Side-chain substitutions in a minibinder against a PSMD12/CSN4-like domain

A binder at this site has to cover greasy and charged surface at once. The target, a PSMD12/CSN4-like N-terminal domain-containing protein from Rhabditida, presents a helix rich in phenylalanine and leucine alongside lysine, arginine and glutamate side chains that are costly to bury without partners. All structures here are computer models, and binding effects are predicted from their interfaces rather than measured.

Target sequence: MDVDYESQVDEAIPKANAIAAKGDVAGALDSLANLEKLSRLGSDMKSNTRIVQHMVKLCFEGKKWDLLNDTILTLSKKRLIIKMAIAKMVRDACEMVEKMPNEELKMKLVDTLRTVTAGKVSAVARFFFLLYT

Starting binder sequence: PSIEEQLIELAEGAAQAIRDAGLSLTPEQQRAYDEGIRELHEPGAFTEAELEEFLAIAILAYRHTLRRIEAMRRAQ

Computed backbone of the complex, before any changes:
């Protein structure tokens, strides 16, 4: 009964990495988009979480800051969101805040995270996000 | 202690550390704090998985707060 996309994700991640290594982070995200959708709609929490975390990681490692913020926002608005995937994405992005190269980029990511968490995460988690400001 | 209790303790500890440093929570921070404490007392409000991720965020934010306060003390 359970839908399982793990083997497809295992194959897709190296292909996305190769695309990103050529400097095409947006194309790498596009290569993962269908599996993100299938795993989310199929309620494959483990596979969807892996894909979501990897998409955000590719943006950060590629230093595509606008795409990073856009990807976080877009993934948080998808239909049938898997809450675990969003929570792990937010946790990963909080760690990225401390690693941003300047204050402008740090504050932009914090602002994105505030937007994402405003109605989807505990108010106590929002309190902790506000401590970064 | 439960994950909820740990989250409450971290939130209370951060607020106290700010107050001990001679500062106060912003109005936005105070509202989130009050609402968050109330939510954590509601049975079944969150899954264990959600609470684990909130705890990871809370630990990172708590450490950040202590580092910021210590940096302010050293600048004096």
């Amino acid at each position: 009964m359970d839908v399982d996309y793990e083997s497809q994700v295992d194959e897709a991640i190296p292909k996305a990495n190769a695309i990103a290594a050529k400097g095409d982070v947006a194309g790498a995200l596009d290569s993962l988009a269908n599996l993100e959708k299938l795993s989310r709609l199929g309620s494959d929490m483990k596979s969807n979480t892996r894909i979501v975390q990897h998409m955000v990681k590719l943006c950060f490692e590629g230093k595509k800051w606008d795409l990073l913020n856009d990807t976080i926002l877009t993934l948080s608005k998808k239909r049938l969101i898997i809450k675990m995937a969003i929570a792990k994405m937010v946790r990963d992005a909080c760690e990225m805040v401390e690693k941003m190269p300047n204050e402008e980029l740090k504050m932009k990511l914090v602002d994105t995270l505030r937007t994402v968490t405003a109605g989807k995460v505990s108010a106590v988690a929002r309190f902790f996000f506000l401590l970064y400001t | 202690p439960s994950i909820e209790e740990q989250l409450i303790e971290l939130a209370e500890g951060a607020a106290q550390a700010i107050r001990d440093a001679g500062l106060s929570l912003t109005p936005e921070q105070q509202r989130a704090y009050d609402e968050g404490i109330r939510e954590l007392h509601e049975p079944g409000a969150f899954t264990e998985a959600e609470l684990e991720e909130f705890l990871a965020i809370a630990i990172l934010a708590y450490r950040h707060t202590l580092r910021r306060i210590e940096a302010m003390r050293r600048a004096q």

The binder has three helices and 76 residues. Every substitution is in the binder, and every residue numbered 83 or above belongs to the target. Each step is made on the current lead, initially the starting design.

Step 1 makes T65Q and R68L in helix 3. Thr65 grazes the target's Leu131, and Arg68 hydrogen-bonds to the backbone of Leu131 and Thr133. The variant is predicted to roughly match the current lead as a binder and is not kept. Gln65 packs against Leu131 and Ala61 gains Tyr132, perhaps offsetting the loss of Arg68's bonds and of Leu25's contact with Phe127.

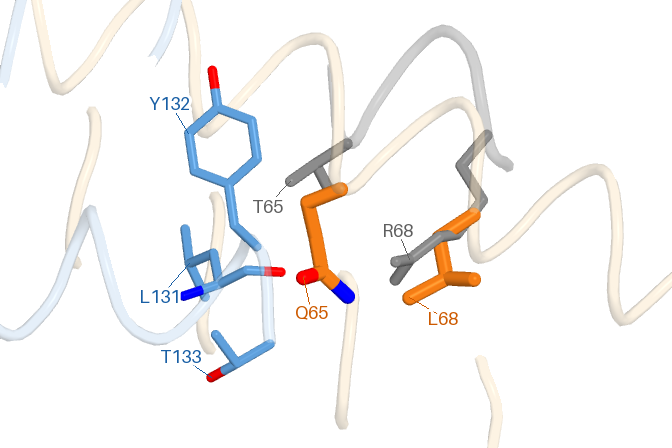
R68L and T65Q near the target's Leu131, Tyr132 and Thr133, with old side chains gray, new ones orange and target residues blue. Dashes in these pictures mark polar contacts in a single prediction; the text follows the consensus of the predictions, so the two can differ.

Step 2 pairs E53D with A61K, also in helix 3. Glu53 lies against the target's Ala87 and Lys88 and forms a salt bridge with Arg91, while Ala61 meets Phe128 and Leu131. The modelled complex binds less tightly than the current lead and has no reliable geometry. Burying lysine's charge against two hydrophobic residues is a plausible cause.

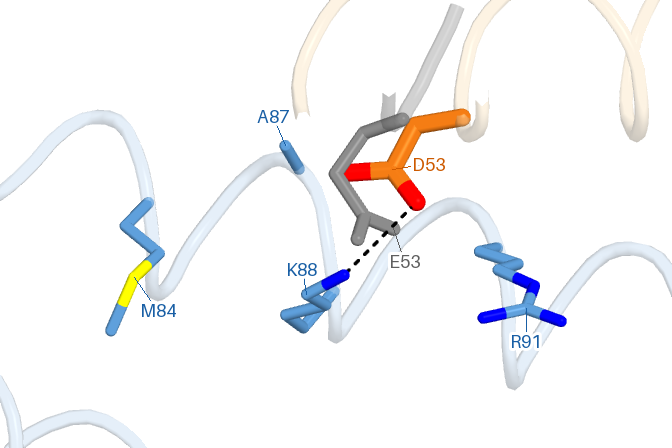
E53D with the target's Met84, Ala87, Lys88 and Arg91.

Step 3 places E28G and Q29F in helix 2, where both original residues rest on the target's Leu130 and Gln29 also hydrogen-bonds to its backbone. The variant is predicted to be less able to bind, and its placement is uncertain. Phenylalanine cannot make that hydrogen bond, and glycine may loosen the helix.

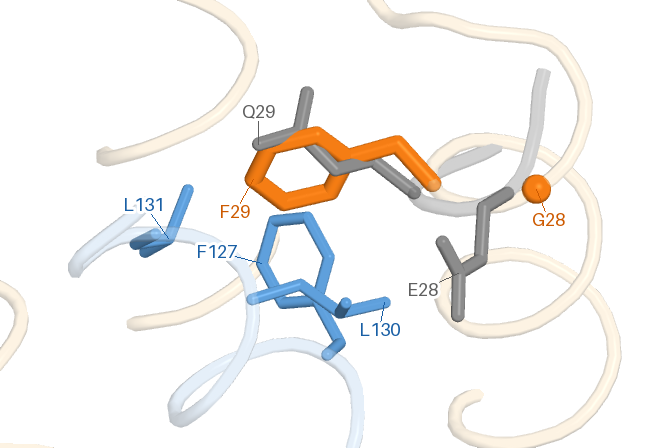
Q29F and E28G laid onto the earlier design's pose, near the target's Phe127, Leu130 and Leu131.

Step 4 introduces L7G and L10P in helix 1. Leu7 brushes the target's Phe128, and Leu10 sits firmly against it. The current lead is expected to remain the better binder. The variant finds no dependable binding position, probably because both substitutions remove hydrophobic bulk and disfavor a helix.

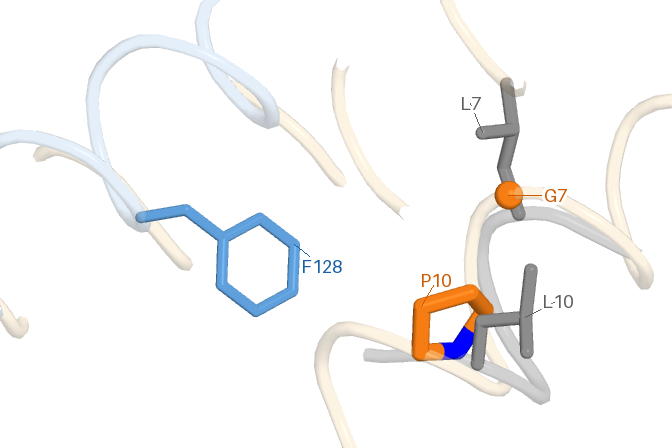
L10P and L7G beside the target's Phe128.

Step 5 combines A11W and R67K. Ala11 in helix 1 touches the target's Phe127 and Phe128, and Arg67 in helix 3 pairs with Glu98. The computed complex is weaker than the current lead's, with no trustworthy arrangement. Lysine preserves the charge, so an oversized tryptophan is the likelier problem.

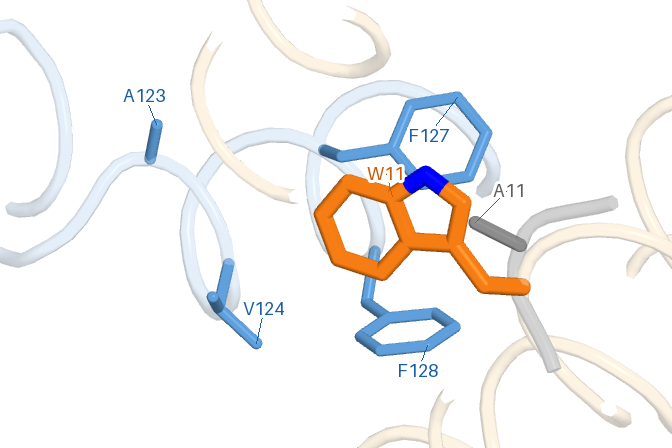
A11W with the target's Ala123, Val124, Phe127 and Phe128.

Step 6 makes E28T and A56R, changing residues that contact the target's Leu130 and Arg91, respectively. The pair is predicted to leave the binder less able to bind, and the docking is unresolved. Arg56 would bring a long, positive side chain up to Arg91, while threonine may cover Leu130 less well.

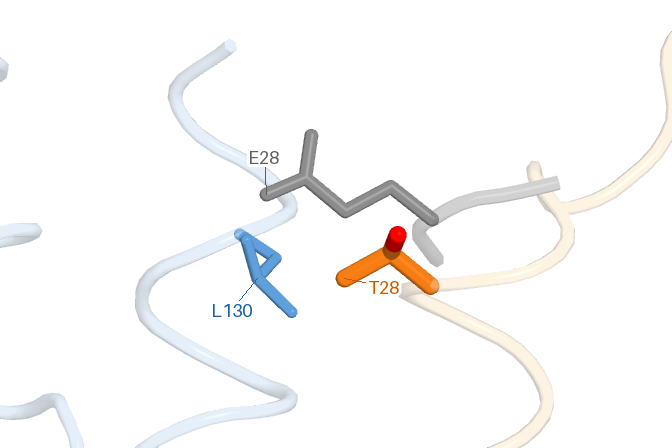
E28T beside the target's Leu130.

Step 7 introduces G36W and E53W. Gly36 in helix 2 only skims the target's Ala123 and Val124, and Glu53 contacts Ala87, Lys88 and Arg91. The current lead is predicted to outperform this variant, which cannot be placed with confidence. Two large rings may keep the helices from seating against the target.

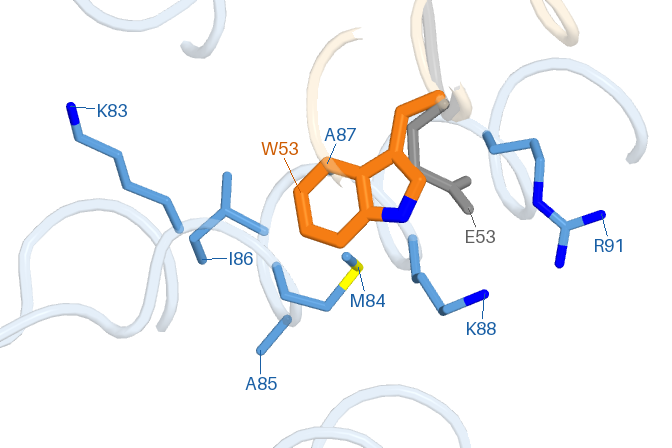
E53W laid onto the earlier design's pose, near the target's Lys83, Met84, Ala87, Lys88 and Arg91.

Step 8 pairs A11I with T65E. Ala11 lies against the target's Phe127 and Phe128, and Thr65 is at the edge of Leu131. The modelled complex binds less tightly than the current lead, and its structure is in doubt. As in step 5, position 11 may lack room for a larger residue, though a new charge near Leu131 could also contribute.

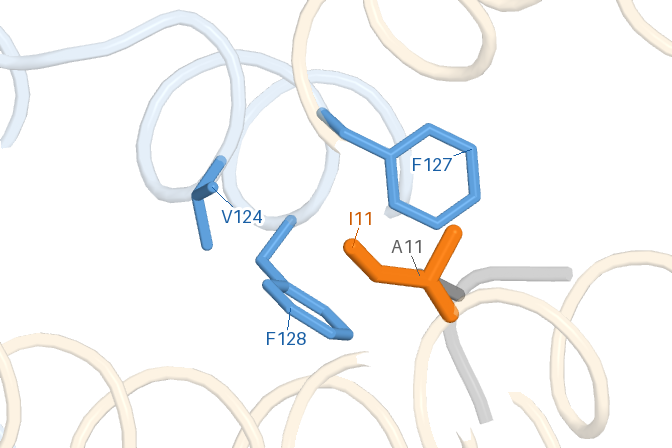
A11I with the target's Val124, Phe127 and Phe128.

Step 9 makes T47D, in the loop before helix 3, and E50Q, within that helix. Thr47 has no lasting target contact, and Glu50 just reaches the target's Lys83. The variant is predicted to be far better able to bind, and both substitutions carry forward in a new current lead. Asp47 forms a salt bridge with Lys83, while Gln50 grazes Ala118. Glu48 gains Met84, and Glu39 and Phe46 gain Val124, although Glu53 and Ile57 leave Arg91. Moving the negative charge from position 50 to 47 may seat this end of the binder better, but the two effects are not separated.

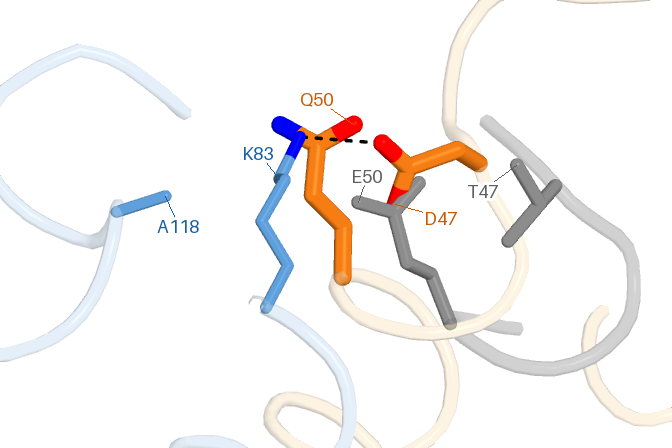
E50Q and T47D with the target's Lys83 and Ala118.

Step 10 combines L10I and A32I. Leu10 contacts the target's Phe128, and Ala32 in helix 2 contacts Arg126 and Phe127. The current lead is expected to be much the better binder. Ile10 keeps Phe128, and Ile32 adds Ala123 and Leu130, but Glu28 and Gln29 lose their hold on Leu130, including the backbone hydrogen bond. The extra bulk at position 32 may displace these neighbors.

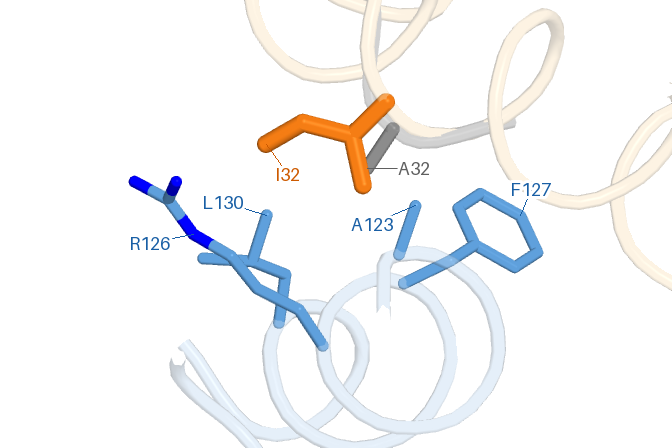
A32I with the target's Ala123, Arg126, Phe127 and Leu130.

Step 11 makes D47L and E53N. Asp47 pairs with the target's Lys83, and Glu53 now rests on Ala87 and Val90. The modelled complex binds far less tightly than the current lead. Leu47 hardly reaches Lys83, Asn53 keeps only Val90, and the Met84 and Val124 contacts gained in step 9 disappear. New contacts with Phe127 and Tyr132 do not appear to compensate, which suggests that the salt bridge anchors this region.

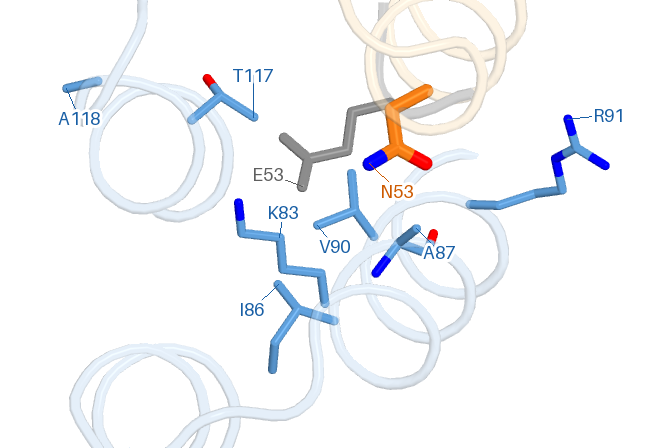
E53N with the target's Lys83, Ala87, Val90 and Arg91.

Step 12 introduces E53I and F54D in helix 3. Glu53 contacts the target's Ala87 and Val90, and Phe54 covers Ala118, Ser122, Val124 and Ala125. The variant is predicted to be about as able to bind as the current lead and is not adopted. Ile53 keeps both contacts, Asp54 hydrogen-bonds to Ser122, and Glu52 pairs with Lys88. These may balance the loss of the ring and of Glu39's contacts with Ser122, Ala123 and Val124.

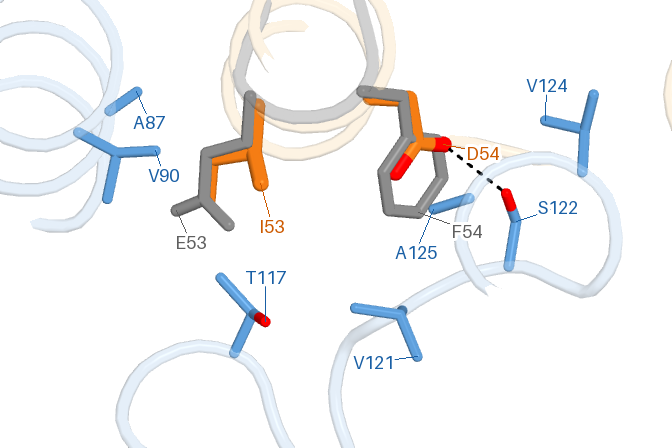
E53I and F54D with the target's Ala87, Val90, Ser122, Val124 and Ala125.

Step 13 pairs E35Y with A56W. Glu35 in helix 2 touches the target's Ala123, and Ala56 sits against Arg91 and Cys94. The current lead is predicted to outperform the variant by a wide margin. Tyr35 keeps Ala123, but Trp56 retains only Arg91. Helix 3 gains contacts with Val90 and Tyr132 while losing some with Lys83 and Met84, as if the tryptophan tilts it.

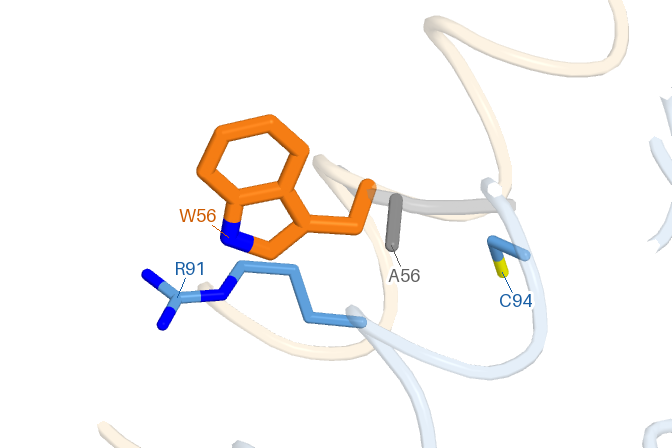
A56W with the target's Arg91 and Cys94.

Step 14 makes E39W and A49I. Glu39 in helix 2 hydrogen-bonds to the target's Ser122 and to the backbone of Ala123 and Val124, while Ala49 in helix 3 meets Lys83 and Met84. The computed complex is far weaker than the current lead's. Trp39 makes no persistent contact. Ile49 keeps its partners, but Glu48 and Glu52 lose Met84, and Ile57 loses Thr117. Lost hydrogen bonds and crowding at position 49 probably both contribute.

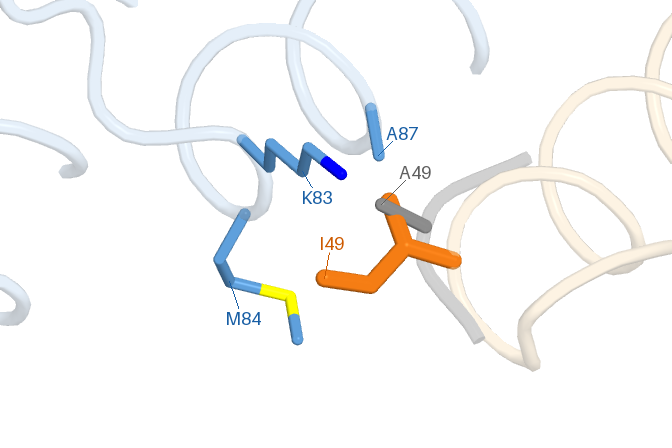
A49I with the target's Lys83, Met84 and Ala87.

Step 15 combines E39Y and A56L, replacing the glutamate that bonds to the target's Ser122 through Val124 and the alanine against Arg91 and Cys94. The variant is predicted to be much less able to bind, and no convincing complex emerges. Tyrosine is unlikely to reproduce the carboxylate's hydrogen bonds, and leucine may overfill position 56.

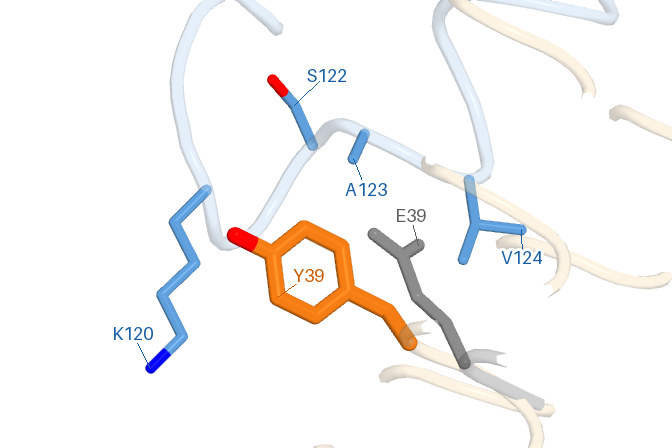
E39Y with the target's Lys120, Ser122, Ala123 and Val124.

Step 16 introduces A45K and A56S. Ala45, in the loop before helix 3, has no stable target contact, and Ala56 touches the target's Arg91 and Cys94. The variant is expected to outperform the current lead and replaces it, carrying both substitutions forward. Lys45 also stays clear of the target, and Ser56 touches only Arg91. Serine keeps position 56 small, but the contacts do not explain the gain.

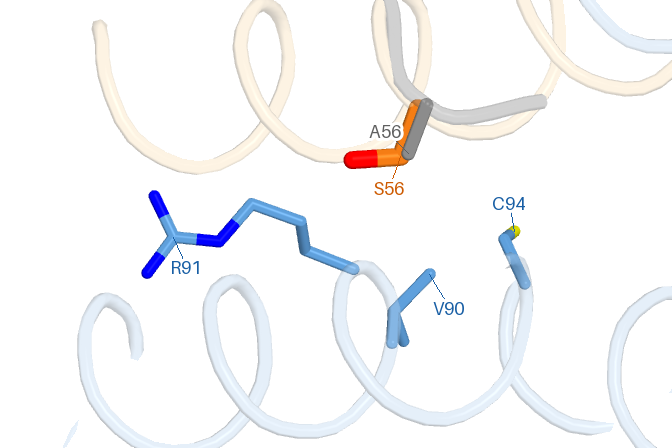
A56S with the target's Val90, Arg91 and Cys94.

Step 17 pairs Q6R with Q50E, which restores the original glutamate. Gln6 in helix 1 does not engage the target, and Gln50 lightly touches its Lys120. The modelled complex binds far less tightly than the current lead. Arg6 remains out of contact. Glu50 forms a salt bridge with Lys83, but Glu48 and Glu52 lose Met84. A second acid competing with Asp47 for Lys83 may pull this region out of place.

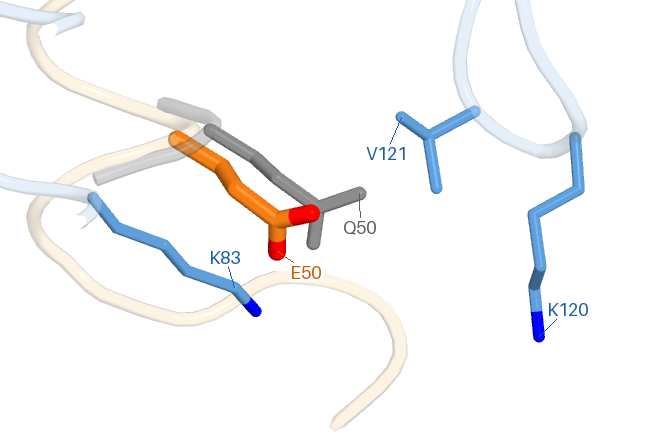
Q50E with the target's Lys83, Lys120 and Val121.

The best design overall is that of step 16, carrying A45K, T47D, E50Q and A56S. Its interface is modelled with confidence, and it is predicted to bind far better than the starting design.

Final binder sequence: PSIEEQLIELAEGAAQAIRDAGLSLTPEQQRAYDEGIRELHEPGKFDEAQLEEFLSIAILAYRHTLRRIEAMRRAQ

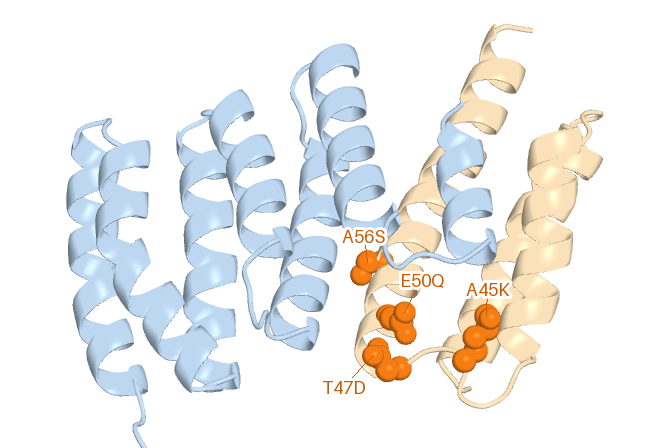
The final complex, with the target pale blue, the binder pale orange and side chains that differ from the start as orange spheres.

Because the substitutions come in pairs, preferences at single positions are inferences. The predictions favor nonpolar cover for the target's Phe127, Phe128 and Leu131 from the binder's Leu10, Ala11, Ala32, Ala58 and Ala61. They favor an acid at position 47 for Lys83, a neutral glutamine at 50, and contact with Met84 from positions 48, 49 and 52. Gln29 and Glu39 supply hydrogen bonds to the target's backbone, and Arg63 and Arg67 pair with its Glu98. Positions 53, 54, 65 and 68 appear to tolerate some paired changes. The predictions favor small side chains at 11, 32, 36, 49 and 56, and they argue against aromatic residues at 29 or 39, a positive charge at 61, and glycine or proline in place of helical contact residues.